The binder covers a patch of a TNase-like domain-containing protein from Mycoplasmopsis where a loop bearing two adjacent leucines leads into a helix lined with tyrosines and polar side chains. A neighbouring stretch adds charged residues to this surface. The binder is an 80-residue minibinder. All structures and binding outcomes here come from computational prediction, and none has been measured experimentally.

Target sequence: MNMKRYLKLFLNFLPFTCLSVAGCRQQIINPQLNQVFDVKWHYQVVDGDTLYFTNDTIKQGVRFFGIDTPEIFKGKNNQHLALLENYYGQKAKNYLYNLTYQKNIKIKYITKDKYNRWICKVYSAEGNDLAFELVKQGFARVSYISIDYHAKYYWVNNKEQKEYFWKLNQLQNEAQQNKRGFWKEKNINLVFNKN

Starting design: QDDDADDDDMDAADLDQPMNYQELEANMSPADRAKFMQLQQQLSQLGNSGSDSEEDEQEQESIEKKLLKLLRKAKREAQQ

## Round 1: Pro18Gly

Pro18, in a binder loop, rests against the target's Asn193. With the binder modified through Pro18Gly, its predicted affinity rises, and the change is kept. Gly18 makes no lasting contact with the target, so new contacts do not explain the gain; a more flexible loop may let the rest of the binder settle better.

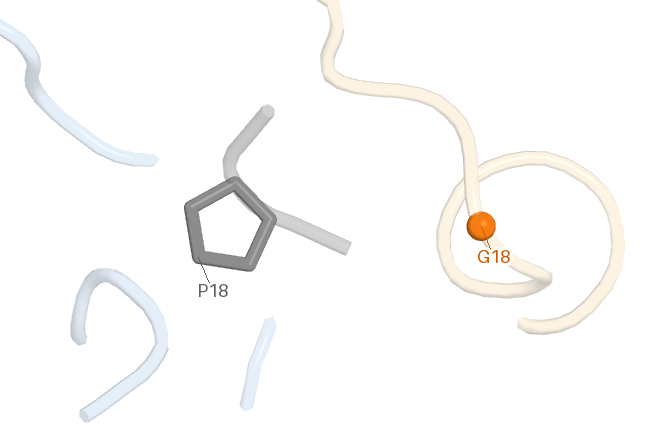
Pro18Gly, with the old binder laid onto the new pose, the old side chain gray and the new residue orange; target residues, blue in close-ups, are too distant to appear here. Each close-up shows one of several predicted models, with close polar atoms joined by dashes; only those that persist from model to model count as bonds in the text.

## Round 2: Leu43Ala and Gln60Val

The binder's Leu43 (helix 2) and Gln60 (helix 3) both lie against target Tyr87, and Gln60 also hydrogen-bonds to target Lys184. The predicted call on Leu43Ala with Gln60Val is reduced binding, and the pair is dropped. Ala43 only grazes target Asn86 and Tyr87, while Val60 keeps Tyr87 but loses the hydrogen bond. Contacts also shift elsewhere. The shorter side chains probably cover Tyr87 less well, though neither can be blamed alone.

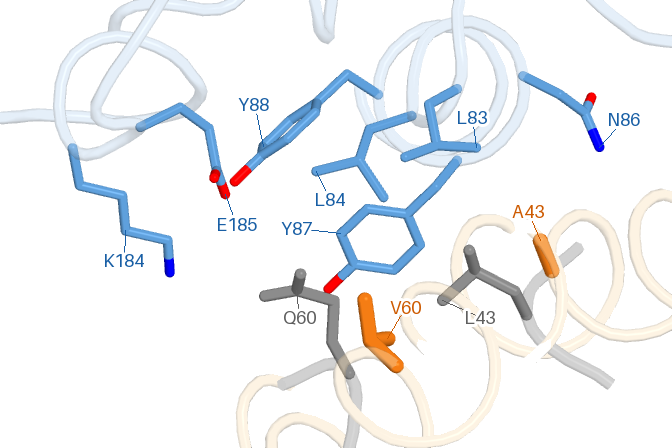
Gln60Val and Leu43Ala, with target residues including Asn86, Tyr87 and Lys184.

## Round 3: Gln22Leu and Ser44Thr

Gln22 in binder helix 1 brushes target His80, and Ser44 in helix 2 hydrogen-bonds to target Asn86. If Gln22Leu and Ser44Thr are made, the binder is expected to bind worse, so neither is retained. Leu22 sits against His80 and Thr44 preserves the hydrogen bond, leaving the decline unexplained by contacts.

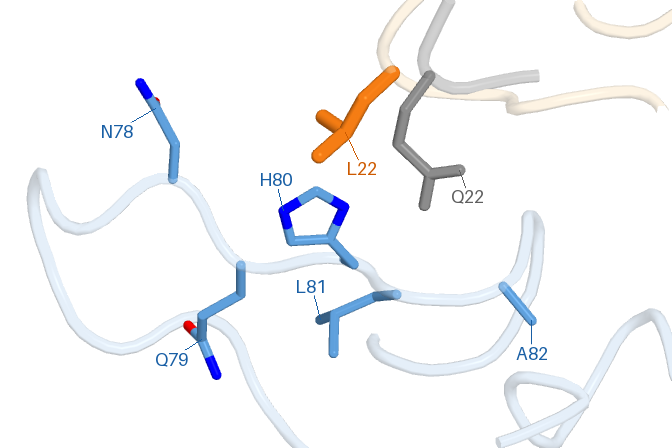
Gln22Leu beside target residues Asn78 through Ala82, including His80.

## Round 4: Tyr21Leu

The binder's loop residue Tyr21 leans on target Ala82 and Leu83. Versus the best design so far, Tyr21Leu is predicted to bind far worse, and tyrosine stays. The variant cannot be placed reliably on the target, which suggests that leucine is a poor substitute for the broad aromatic ring here.

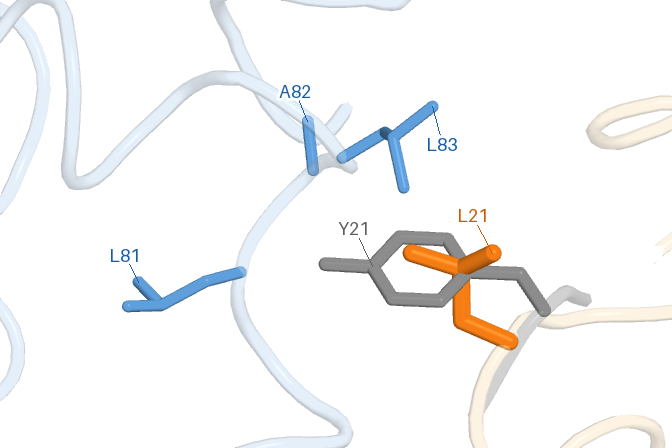
Tyr21Leu with target Leu81, Ala82 and Leu83.

## Round 5: Glu64Ala

Glu64 in binder helix 3 touches target Leu84 but sits near the like charge of target Glu185. Modelling places Glu64Ala far below the best design so far, and it is discarded. No dependable binding arrangement emerges. Alanine removes the repulsion, but it also removes the carbon chain that meets Leu84, which may matter more.

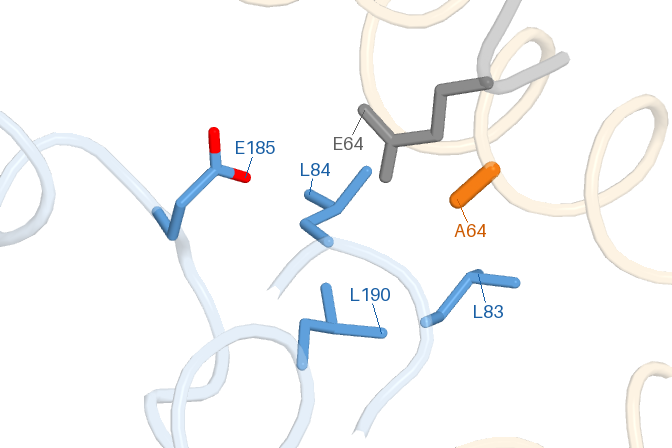
Glu64Ala with target Leu83, Leu84, Glu185 and Leu190.

## Round 6: Leu67Asn

Leu67, in helix 3, is one of the binder's nonpolar residues surrounding target Leu83. The binder carrying Leu67Asn greatly underperforms the best design so far in predicted binding and is set aside. Its position on the target is uncertain. A polar amide likely disrupts this hydrophobic cluster, where it would shed water without finding hydrogen-bond partners.

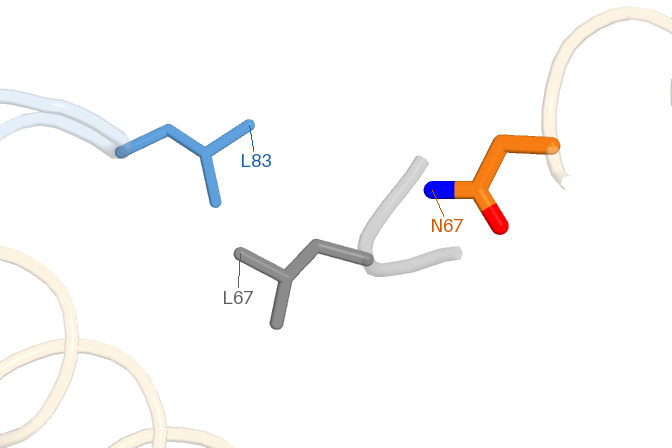
Leu67Asn near target Leu83, with the variant laid onto the earlier design's pose.

## Round 7: Tyr21Phe and Leu68Phe

The binder's Tyr21 contacts target Ala82 and Leu83, and its helix 3 residue Leu68 also meets Leu83. Through Tyr21Phe and Leu68Phe together, computed affinity falls, and both are left behind. Each phenylalanine touches target Leu83 and Leu190, and binder Asp11 gains a salt bridge to target Lys186. The added contacts bring no net benefit, perhaps because the tyrosine hydroxyl is missed or a ring at position 68 crowds the cluster.

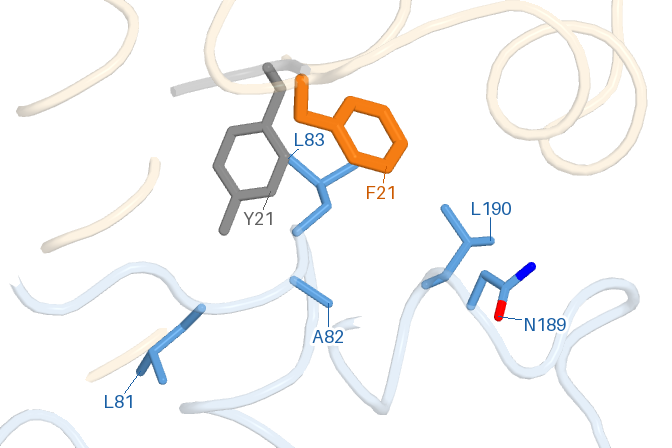
Tyr21Phe with target residues including Ala82, Leu83 and Leu190.

## Round 8: Gln40Val

Gln40 in binder helix 2 hydrogen-bonds to the backbone of target Leu83. The prediction for Gln40Val is weaker binding, so glutamine remains. Val40 has no persistent target contact. Its side chain cannot form the hydrogen bond, and its branching suits a helix less well; either could account for the loss.

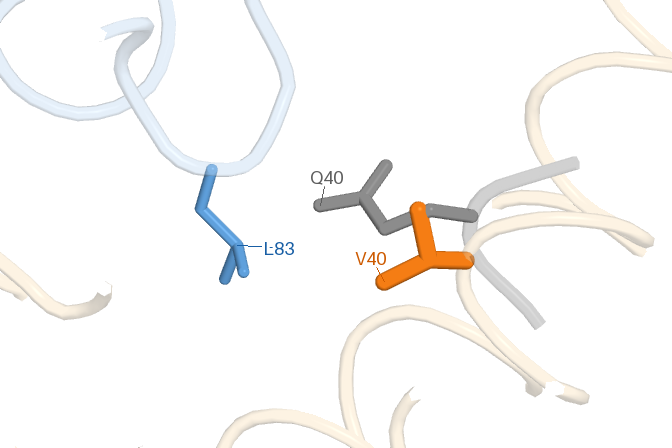
Gln40Val with target Leu83.

## Round 9: Glu61Ser

Glu61 in binder helix 3 forms a salt bridge with target Lys184. If Glu61Ser is made, the binder is predicted to bind about equally well, and the change is not adopted. Ser61 no longer engages the target, and binder Gln60 also loses its hydrogen bond to Lys184. These links seem to add little, possibly because water competes for them.

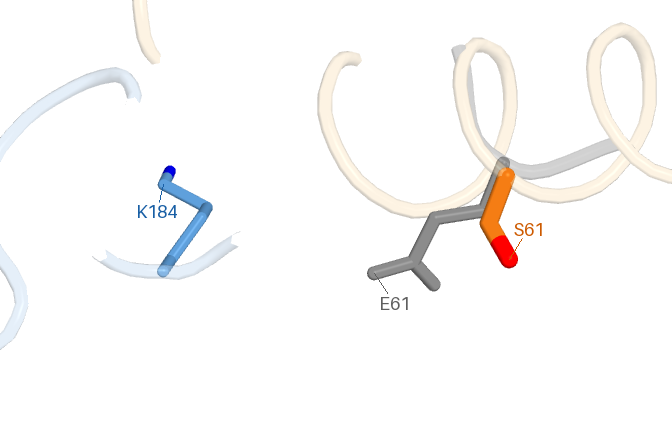
Glu61Ser with target Lys184.

## Round 10: Asn48Ala and Gln60Phe

Asn48 in binder helix 2 rests on target Gln90, while binder Gln60 touches target Tyr87 and hydrogen-bonds to Lys184. Versus the best design so far, Asn48Ala with Gln60Phe binds better in the model, and both are carried forward. Ala48 keeps the Gln90 contact and makes a backbone hydrogen bond to target Asn94. Phe60 trades the Lys184 bond for packing across target Leu84, Tyr87 and Tyr88, and binder Asp16 now meets target Asn187. An aromatic ring plausibly suits that leucine and tyrosine surface, although its contribution cannot be separated from that of the helix-favoring alanine.

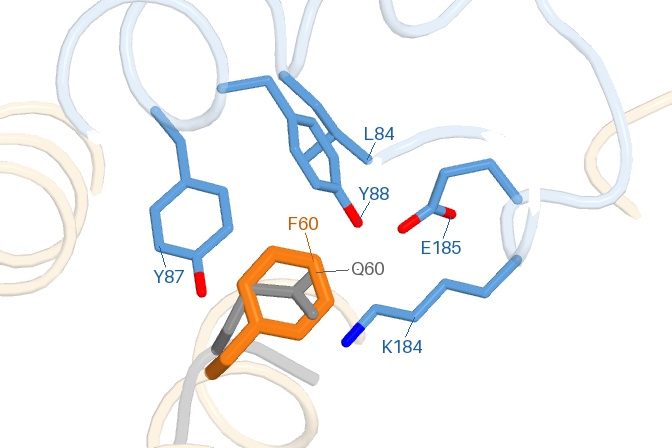
Gln60Phe with target Leu84, Tyr87, Tyr88, Lys184 and Glu185.

## Round 11: Ser51Asp and Leu68Glu

The binder's loop residue Ser51 skims target Lys91, and its Leu68 presses against target Leu83. Prediction puts Ser51Asp with Leu68Glu far below the best design so far, and the pair is rejected. The model finds no reliable docking. Placing a charge against Leu83 is the likelier cause, but neither change is tested alone.

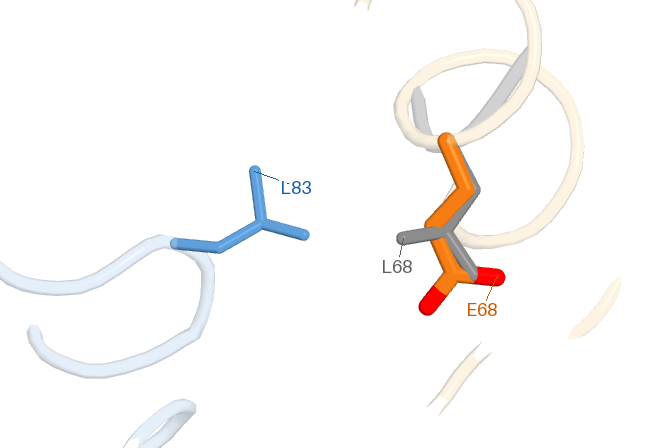
Leu68Glu near target Leu83, with the variant superimposed on the earlier design's pose.

## Round 12: Leu46Phe

Leu46 in binder helix 2 lies against target Tyr87. Carrying Leu46Phe, the binder falls far short of the best design so far in modelled binding, so leucine is retained. The complex is too uncertain for new contacts to be read. The space beside Tyr87 may be too tight for a larger, rigid ring at this position.

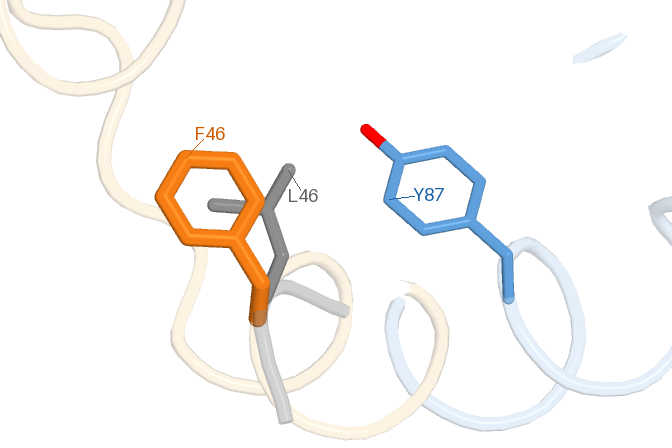
Leu46Phe near target Tyr87, with the variant overlaid on the earlier design's pose.

## Round 13: Ala12Val

Ala12, in a binder loop, makes glancing contact with target Leu190. When the binder is modified through Ala12Val, its predicted affinity holds roughly steady, and alanine stays. Val12 sits more fully against Leu190, but extra packing from a possibly mobile loop appears to be worth little.

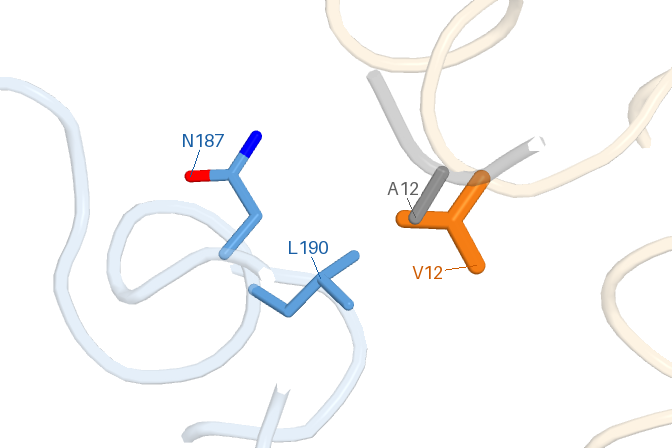
Ala12Val with target Asn187 and Leu190.

## Round 14: Glu64Lys

The binder's Glu64 still lies against target Leu84, close to the negatively charged Glu185. The predicted call on Glu64Lys is enhanced binding, and the change is kept. Lys64 preserves the Leu84 packing and forms a salt bridge with Glu185. Elsewhere, binder Ser51 gains a backbone hydrogen bond to target Lys91, while binder Gln40 loses its bond to Leu83 and binder Asp16 and Ala48 lose packing contacts. Unlike alanine, lysine retains a long carbon chain, and it turns repulsion into attraction, which probably explains their opposite outcomes.

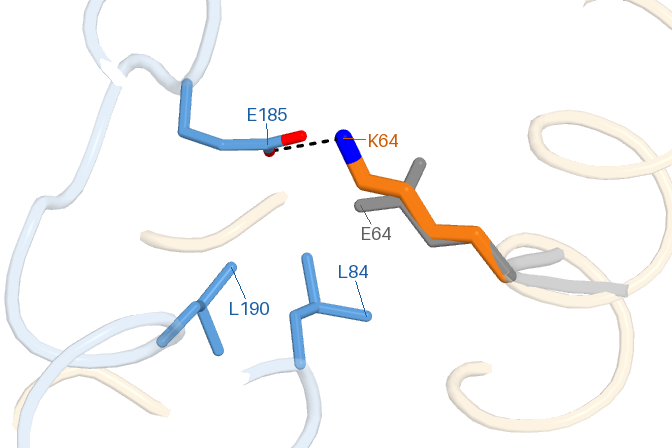
Glu64Lys with target Leu84, Glu185 and Leu190.

## Round 15: Ala48His and Phe60Val

Binder Ala48 has a backbone hydrogen bond to target Asn94, and binder Phe60 spans target Leu84, Tyr87 and Tyr88. If Ala48His and Phe60Val are made, the binder is expected to bind worse, and neither goes forward. His48 keeps the backbone bond and adds a hydrogen bond to target Gln90, but Val60 reaches only Tyr87. Binder Leu46 also parts from Tyr87, and binder Asp16 loses a hydrogen bond to target Asn187. As in round 2, valine may be too small here, though both tests include a second change.

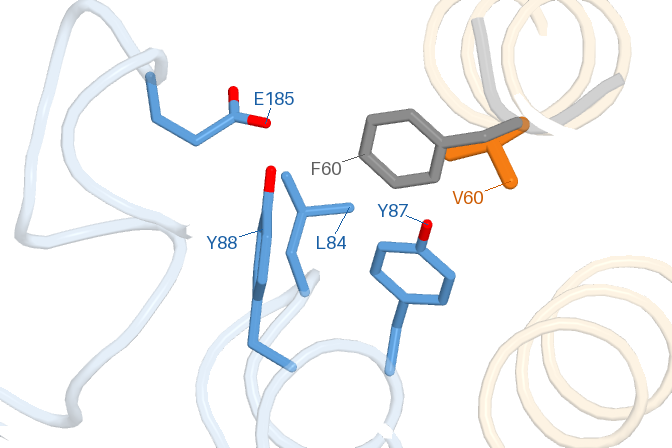
Phe60Val with target Leu84, Tyr87, Tyr88 and Glu185.

## Round 16: Asp16Ser

Asp16, in a binder loop, hydrogen-bonds to target Asn187. Versus the best design so far, Asp16Ser is predicted to bind about equally well and is not taken up. Ser16 only brushes target Asn187, Asn189 and Lys194, suggesting that the hydrogen bond is dispensable.

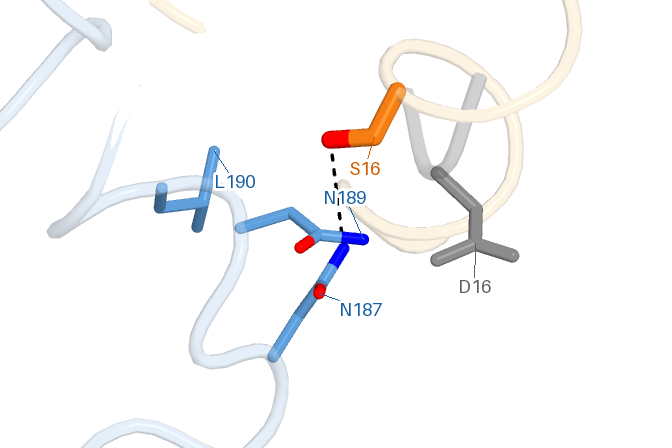
Asp16Ser with target Asn187, Asn189 and Leu190.

## The final design and what the target favors

The best design overall carries Pro18Gly, Asn48Ala, Gln60Phe and Glu64Lys. It is predicted to bind far better than the starting design, and its interface is modelled with confidence.

Final design: QDDDADDDDMDAADLDQGMNYQELEANMSPADRAKFMQLQQQLSQLGASGSDSEEDEQEFESIKKKLLKLLRKAKREAQQ

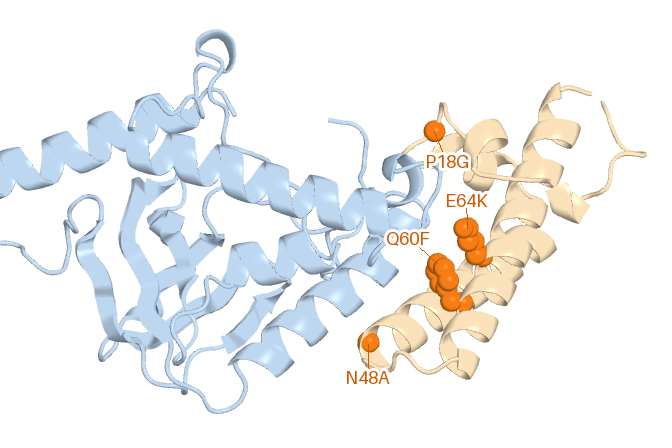
The whole final complex, with the target pale blue, the binder pale orange and side chains that differ from the start as orange spheres.

The predictions favor a binder that encloses target Leu83 with hydrophobic side chains, here Tyr21, Phe36, Leu67, Leu68 and Leu71. They also favor covering target Tyr87 with leucines at binder positions 43 and 46 and, on evidence from paired changes, a phenylalanine at 60 that extends to target Leu84 and Tyr88, accompanied by alanine at 48. Binder position 64 does best with a long, positive side chain that serves both target Leu84 and Glu185. Glycine is preferred to proline at binder position 18, and glutamine to valine at 40, whereas the changes tried at 12, 16 and 61 make little difference.

The predictions argue most strongly against polar or charged residues in the cluster around target Leu83, and against leucine at binder position 21, phenylalanine at 46 and alanine at 64.